# Reshaping a minibinder against RNA 2',3'-cyclic phosphodiesterase

The target was RNA 2',3'-cyclic phosphodiesterase from Orrella dioscoreae.

Target sequence: MPTPWNRCFIALAPDAESRETLANLPVPDTVRRVAYDDLHLTLAFLGGIAPPQGHALSDALHVLAEPLPALDFQGLALWPSPHHPRVLVARYTLAPALQDMLKGLHRVLRELDLPVEARPFQPHVTLARLRPDRPPLAAESLQWMEGLHGVPPLHLDSLGLYASLPVEHGPRYRALQSVPLVPDYD

Starting binder: MSEKEFKKIVKEFDEAKQEILELYKEMGGDKEKNKEIRKKYEKMMEYFEKKGFPMMSMEDFMEDLDDLA

A model of the two together, with the target as the first chain:
């Protein structure tokens, strides 16, 4: 029997204006867009976790949820590469406050015997996924992505523990716990 | 990087991913075995990033496996 604990991640949710911006970026017709409601910035992918770990992590989010500035857009990227693309992502700056939040999260994950990814953190929002049996992206799409400028900063309004849902329709992720971030004051 | 080197790296990447995909299918979503997949992903990441072939995040990699499974 599937449980919400089978495939979890910690993520920041964009506000409505940021979601609107990202959902309306022109992307090639051949890709599968991530839905408006599914857009997120992942801090940590956890995979399957034990329910006590999930409950403890959910409680810890309240301490981790510190204010964040808007993140500056750093361009689009095709990962793992433009010549072997699997995902289209929007990249963002690793602001000091975001780095501090990530460090706090990693300490909690280690205390709970949860995995911490070894590679350097690259803040991003996945916009679309490419199917393995589709034609390569057209050259004009690659040129457009390289020239993209003026995308507004990313505003993040909550920190959450999410479960992936095996659904064909509707939201692919369910918030198991979501904590609002305190607005950044001028 | 030459075109020949790049094609070789892509082939090696696809072969490594296929190995993980077969393990993923055989595990039937067993979350205790997710640790083995994570370990193999991390070895793959280390090897291919040294060759200038940056890995996507583990989240995106796992969703790519879902699409292939």
């Amino acid at each position: 029997m599937p449980t919400p604990w089978n495939r979890c991640f910690i993520a920041l949710a964009p506000d409505a204006e940021s979601r609107e911006t990202l959902a309306n970026l022109p992307v090639p017709d051949t890709v599968r867009r991530v839905a408006y409601d599914d857009l997120h910035l992942t801090l940590a992918f956890l995979g399957g976790i034990a329910p006590p770990q999930g409950h403890a992590l959910s409680d810890a989010l309240h301490v981790l949820a510190e204010p964040l500035p808007a993140l500056d857009f750093q361009g689009l990227a095709l990962w793992p590469s433009p010549h072997h693309p699997r995902v289209l992502v929007a990249r963002y700056t690793l602001a000091p406050a975001l780095q501090d939040m990530l460090k706090g999260l990693h300490r909690v994950l280690r205390e709970l015997d949860l995995p911490v990814e070894a590679r350097p953190f690259q803040p991003h929002v996945t916009l679309a996924r490419l199917r393995p049996d589709r034609p390569p992206l057209a050259a004009e799409s690659l040129q457009w992505m390289e020239g993209l400028h003026g995308v507004p900063p990313l505003h993040l309004d909550s920190l959450g523990l999410y479960a992936s849902l095996p659904v064909e329709h509707g939201p692919r992720y369910r918030a198991l716990q979501s904590v609002p971030l305190v607005p950044d004051y001028d | 990087m030459s075109e020949k080197e790049f094609k070789k790296i892509v082939k090696e990447f696809d072969e490594a991913k296929q190995e993980i995909l077969e393990l993923y299918k055989e595990m039937g979503g067993d979350k205790e075995k997710n640790k083995e997949i994570r370990k193999k992903y991390e070895k793959m990441m280390e090897y291919f990033e040294k060759k200038g072939f940056p890995m996507m995040s583990m989240e995106d990699f796992m969703e790519d496996l879902d699409d292939l499974a």

All structures and binding outcomes here were predicted by computer, and none was measured.

## Round 1: Y41F and D64Y

With Y41F and D64Y, the design ranked lower than its parent, the starting binder. Removing the hydroxyl from Y41, in helix 2, ended its hydrogen bond to target E117. In helix 3, tyrosine traded D64's salt bridge with target R86 for a hydrogen bond and packing against R86 and P132. Either loss could have been responsible, and neither replacement was kept.

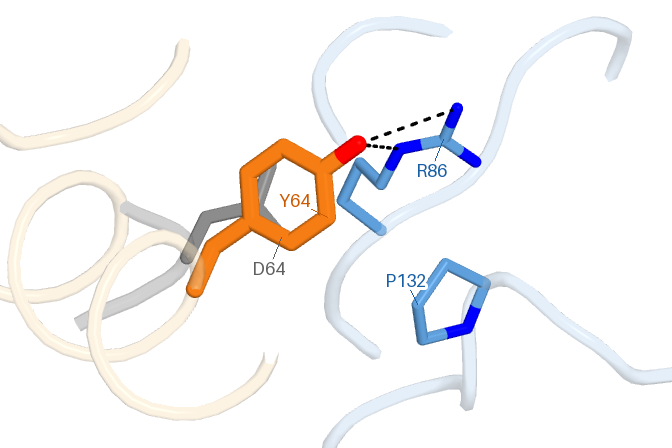
D64Y beside target R86 and P132, with the old side chain gray, the new one orange and target residues blue. Each close-up shows one of several predicted models, with close polar atoms joined by dashes; some don't hold up in repeat predictions, and the text doesn't count them.

## Round 2: N34E

N34E raised predicted affinity. The helix 2 asparagine had only grazed target N6 and G48, whereas the longer glutamate lay against G47 and hydrogen-bonded to the G48 backbone. Binder K31 also bonded to that backbone. Extra reach probably helped, and this design became the parent.

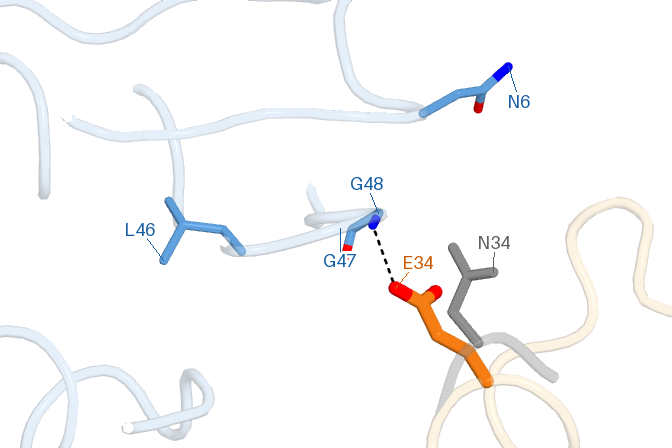
N34E with target N6, L46, G47 and G48.

## Round 3: K31A

K31A was predicted to bind more weakly. Alanine could not replace the hydrogen bond from this helix 2 lysine to the backbone of target G48, and made no lasting contact. The long hydrogen-bond donor seemed useful, and K31 stayed.

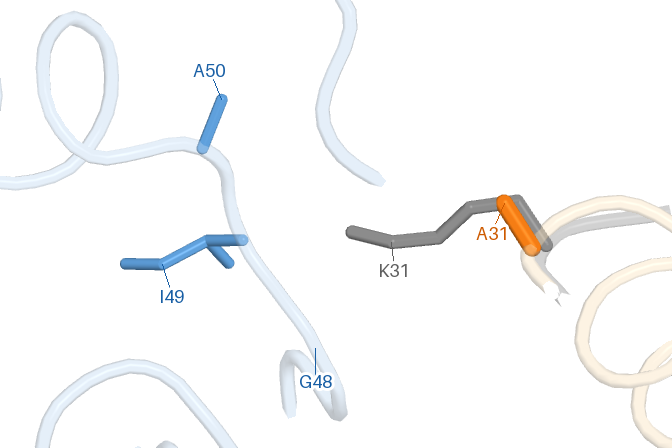
K31A with target G48, I49 and A50.

## Round 4: E59D

After E59D, the modelled interface deteriorated sharply. In helix 3, E59 had hydrogen-bonded to target H40 and T42 while resting against T42 and F45. Aspartate preserved the charge and the T42 and F45 contacts but lost H40, suggesting that it was too short. The parent kept glutamate.

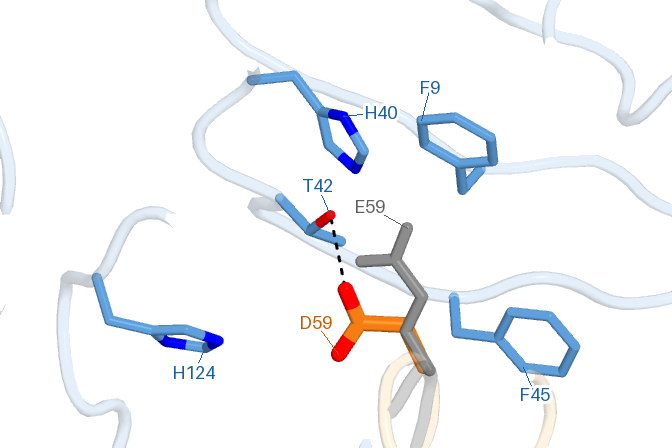
E59D with target F9, H40, T42, F45 and H124.

## Round 5: D14N and M55Q

Together, D14N and M55Q ranked far lower. D14, in helix 1, had leaned on target H84 and hydrogen-bonded to it, but neutral asparagine hardly met the ring. In the loop before helix 3, glutamine exchanged M55's packing against target R119 and P120 for a hydrogen bond to Q122. Their effects could not be separated, and both were dropped.

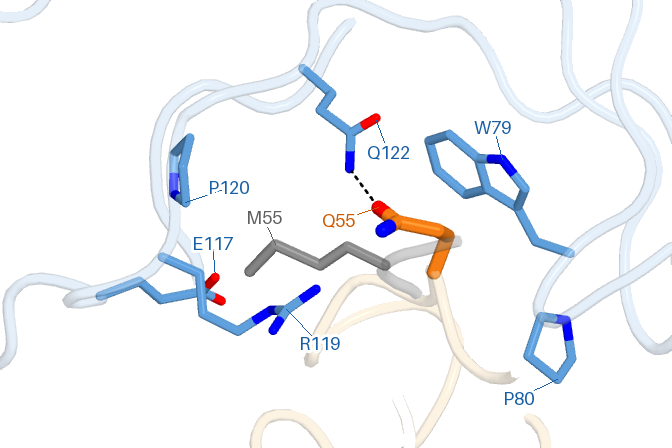
M55Q with target W79, P80, E117, R119, P120 and Q122.

## Round 6: E59I

Predicted affinity fell steeply with E59I, which was discarded. Isoleucine nestled against target F9 and F45 but could not hydrogen-bond to H40 or T42. Although aromatic rings bordered this site, hydrophobic contact alone apparently could not make up for its polar partners.

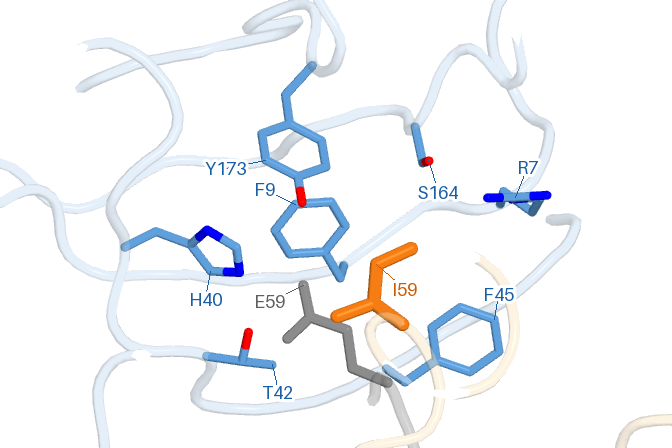
E59I with target R7, F9, H40, T42, F45, S164 and Y173.

## Round 7: M55Y

M55Y improved the modelled interface. Where methionine had lain against target R119 and P120, tyrosine settled against W79 and Q122, and the backbone of neighbouring binder P54 gained a hydrogen bond to R119. A broad ring plausibly suited the flat tryptophan surface. The new parent carried N34E and M55Y.

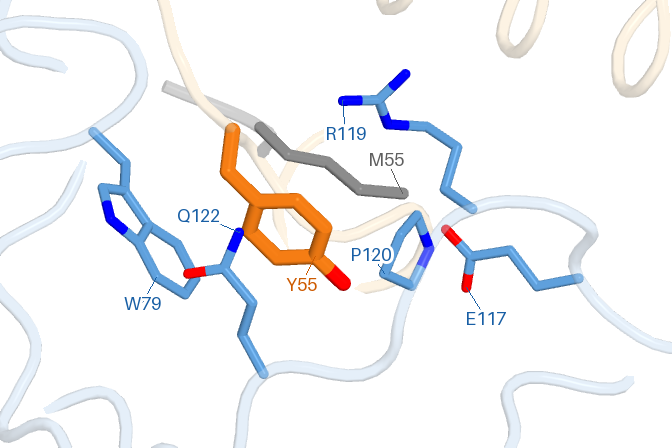
M55Y with target W79, E117, R119, P120 and Q122.

## Round 8: D60Y

D60Y was much less likely to bind, by the model. D60, in helix 3, had sat against target V87, hydrogen-bonded to H124 and T126, and formed a salt bridge with R129. A bulky, neutral ring probably fitted this polar site badly, though the variant's placement was too uncertain to show how. Aspartate remained.

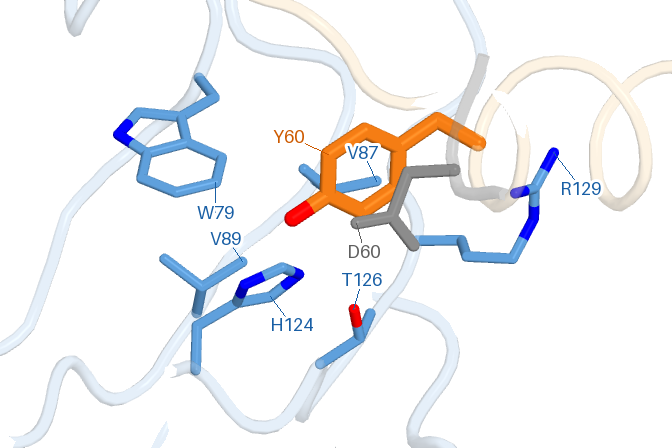
D60Y with target W79, V87, V89, H124, T126 and R129.

## Round 9: Y55L

Y55L lowered predicted affinity. Leucine touched target R119 instead of W79 and Q122, and the hydrogen bond from the binder's P54 backbone to R119 disappeared. Like methionine, it was hydrophobic yet missed W79, which supported the case for a ring here. Y55 was retained.

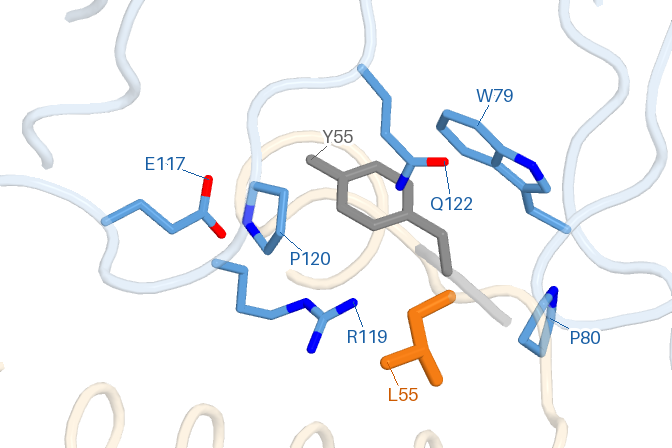
Y55L with target W79, P80, E117, R119, P120 and Q122.

## Round 10: E46R

E46R left the ranking essentially unchanged. This helix 2 glutamate had only brushed target R119, and arginine found no consistent partner. The position was probably too peripheral for even a charge reversal to matter, and the parent stood.

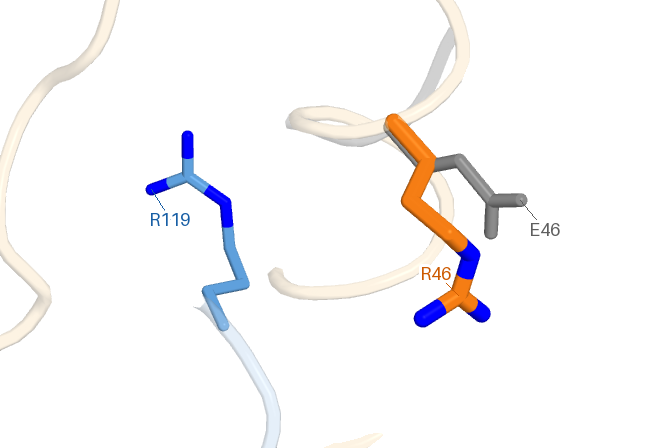
E46R near target R119.

## Round 11: F53L

The F53L design ranked below the parent. From the binder's loop, F53 had spanned target P80, S81 and H84, while leucine held only S81. Aromatic rings pack well against proline and histidine, which may explain the cost. The replacement was set aside.

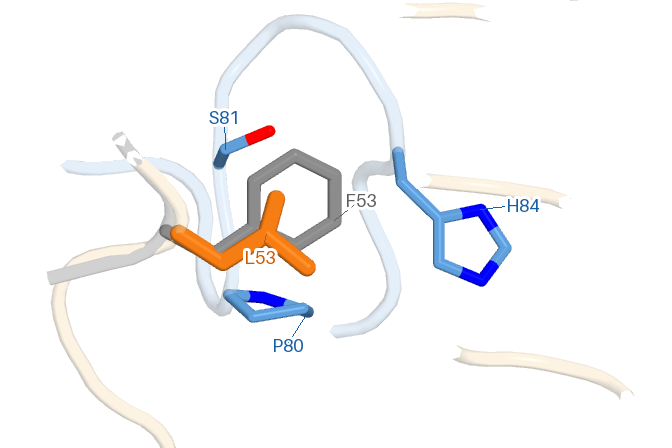
F53L with target P80, S81 and H84.

## Round 12: E34D

With E34D, predicted binding weakened. Aspartate still hydrogen-bonded to the backbone of target G48 but no longer lay against G47, and binder P54 lost its bond to target R119. Asparagine and aspartate had now both trailed glutamate, pointing to length more than charge alone. E34 stayed.

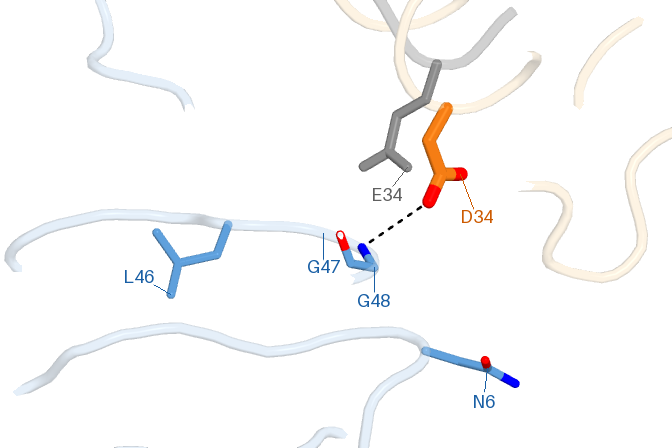
E34D with target N6, L46, G47 and G48.

## Round 13: F53V

F53V made the modelled interface deteriorate and was not adopted. Valine kept contact with target P80 but gave up S81 and H84. Leucine and valine had each covered a different fragment of the patch, suggesting that it took something as broad as phenylalanine to span it.

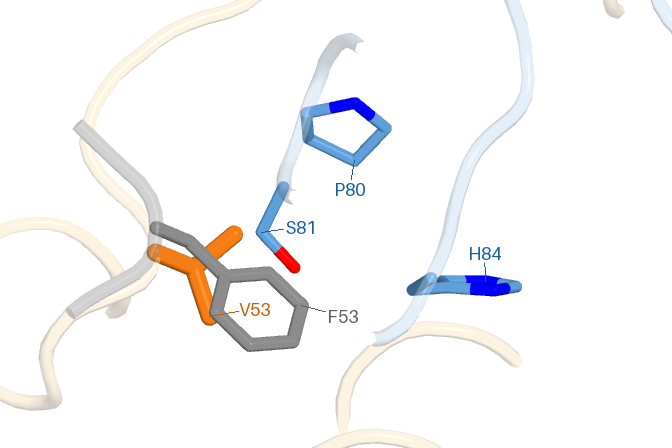
F53V with target P80, S81 and H84.

## Round 14: K31R and D66P

Combining K31R with D66P sent predicted affinity far down. In the parent, K31 bonded to the backbone of target G48, and D66 formed a salt bridge with target R7. Proline removed that charge and may have distorted helix 3. However, the variant could not be placed reliably, and arginine's share was unknown. Neither replacement was carried forward.

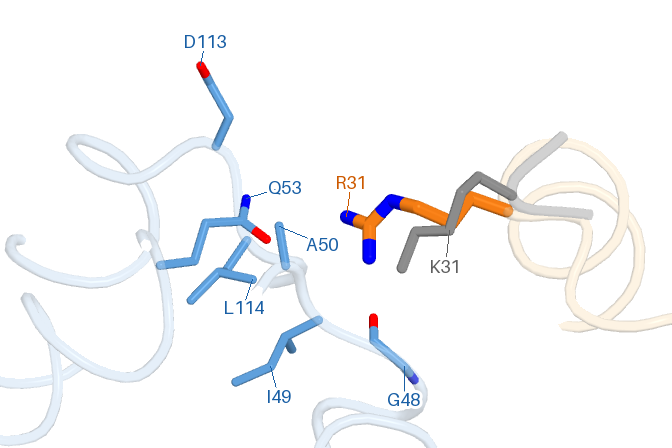
K31R laid onto the parent's pose, with target G48, I49, A50, Q53, D113 and L114.

## Round 15: F6Q and E59H

F6Q with E59H was predicted to bind more tightly. In helix 1, glutamine kept F6's contact with target H83 and added a hydrogen bond to it. Histidine at 59 gave up glutamate's hydrogen bond to target H40 but kept the one to T42, and fitted against F9, H40, T42 and F45. Unlike aspartate or isoleucine, it both reached H40 and bonded to T42, which may have mattered. Neither replacement could be credited alone, and both entered the parent.

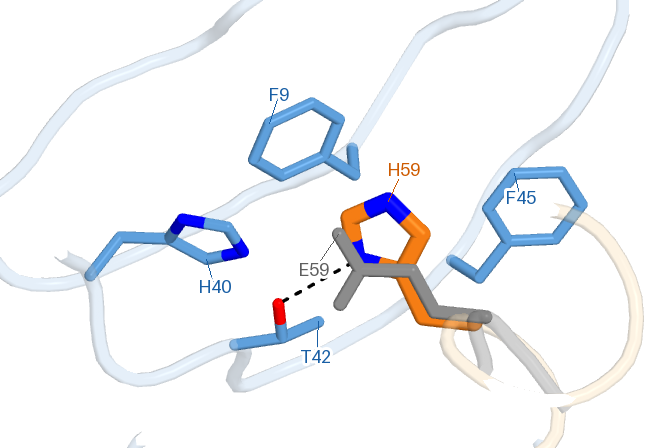
E59H with target F9, H40, T42 and F45.

## Round 16: D14A

D14A ranked lower. Alanine lost the aspartate's hydrogen bond and packing with target H84. Binder K17 bonded to H84 instead, apparently without making up the loss. This single replacement supported a role for D14 that round 5 had left uncertain, and the parent was kept.

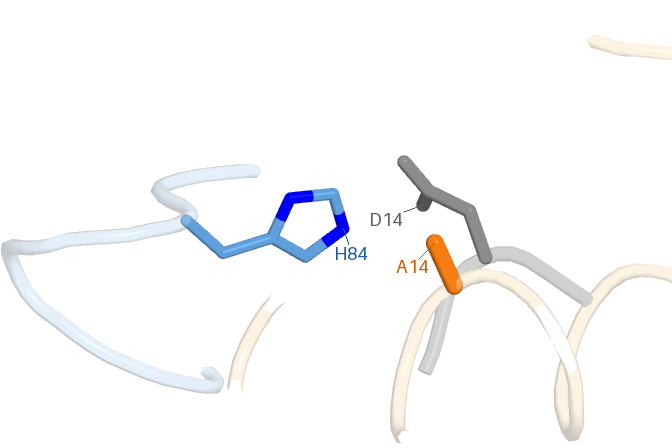
D14A beside target H84.

## What this target wants from a binder

The best design came from round 15 and carried F6Q, N34E, M55Y and E59H. It ranked far higher than the starting binder, with a confidently predicted interface.

Final binder: MSEKEQKKIVKEFDEAKQEILELYKEMGGDKEKEKEIRKKYEKMMEYFEKKGFPYMSMHDFMEDLDDLA

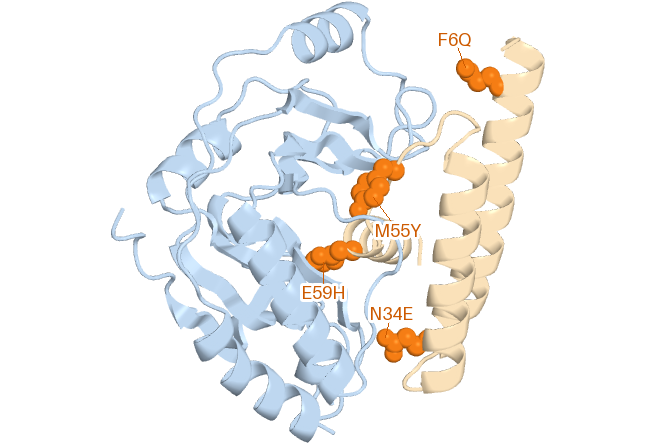
The final complex, with the target pale blue, the binder pale orange and side chains that differ from the start as orange spheres.

In helix 3, the predictions favor aspartate at binder position 60, bonding to target H124 and T126. At 59, they favor a side chain that reaches target H40 and hydrogen-bonds to T42, as glutamate and histidine did. Binder E63, D64 and D66 paired with target R129, R86 and R7, although none of these acids was tested alone.

In the loop, the predictions favor aromatic rings: F53 across target P80, S81 and H84, and Y55 against W79 and Q122. In helix 1, they favor D14 facing target H84. Q6 bonded to target H83, but its benefit was not separated from that of H59.

In helix 2, K31 and E34 outranked shorter alternatives beside target G47 and G48. Their contacts there were not evident in the final model, so that explanation remains tentative. Position 46 tolerated either charge.

By these predictions, a designer should avoid tyrosine at 60, aspartate or isoleucine at 59, smaller aliphatic side chains at 53 and 55, and shortening at 14, 31 or 34. Proline at 66 is also suspect, though it was tried only alongside another replacement.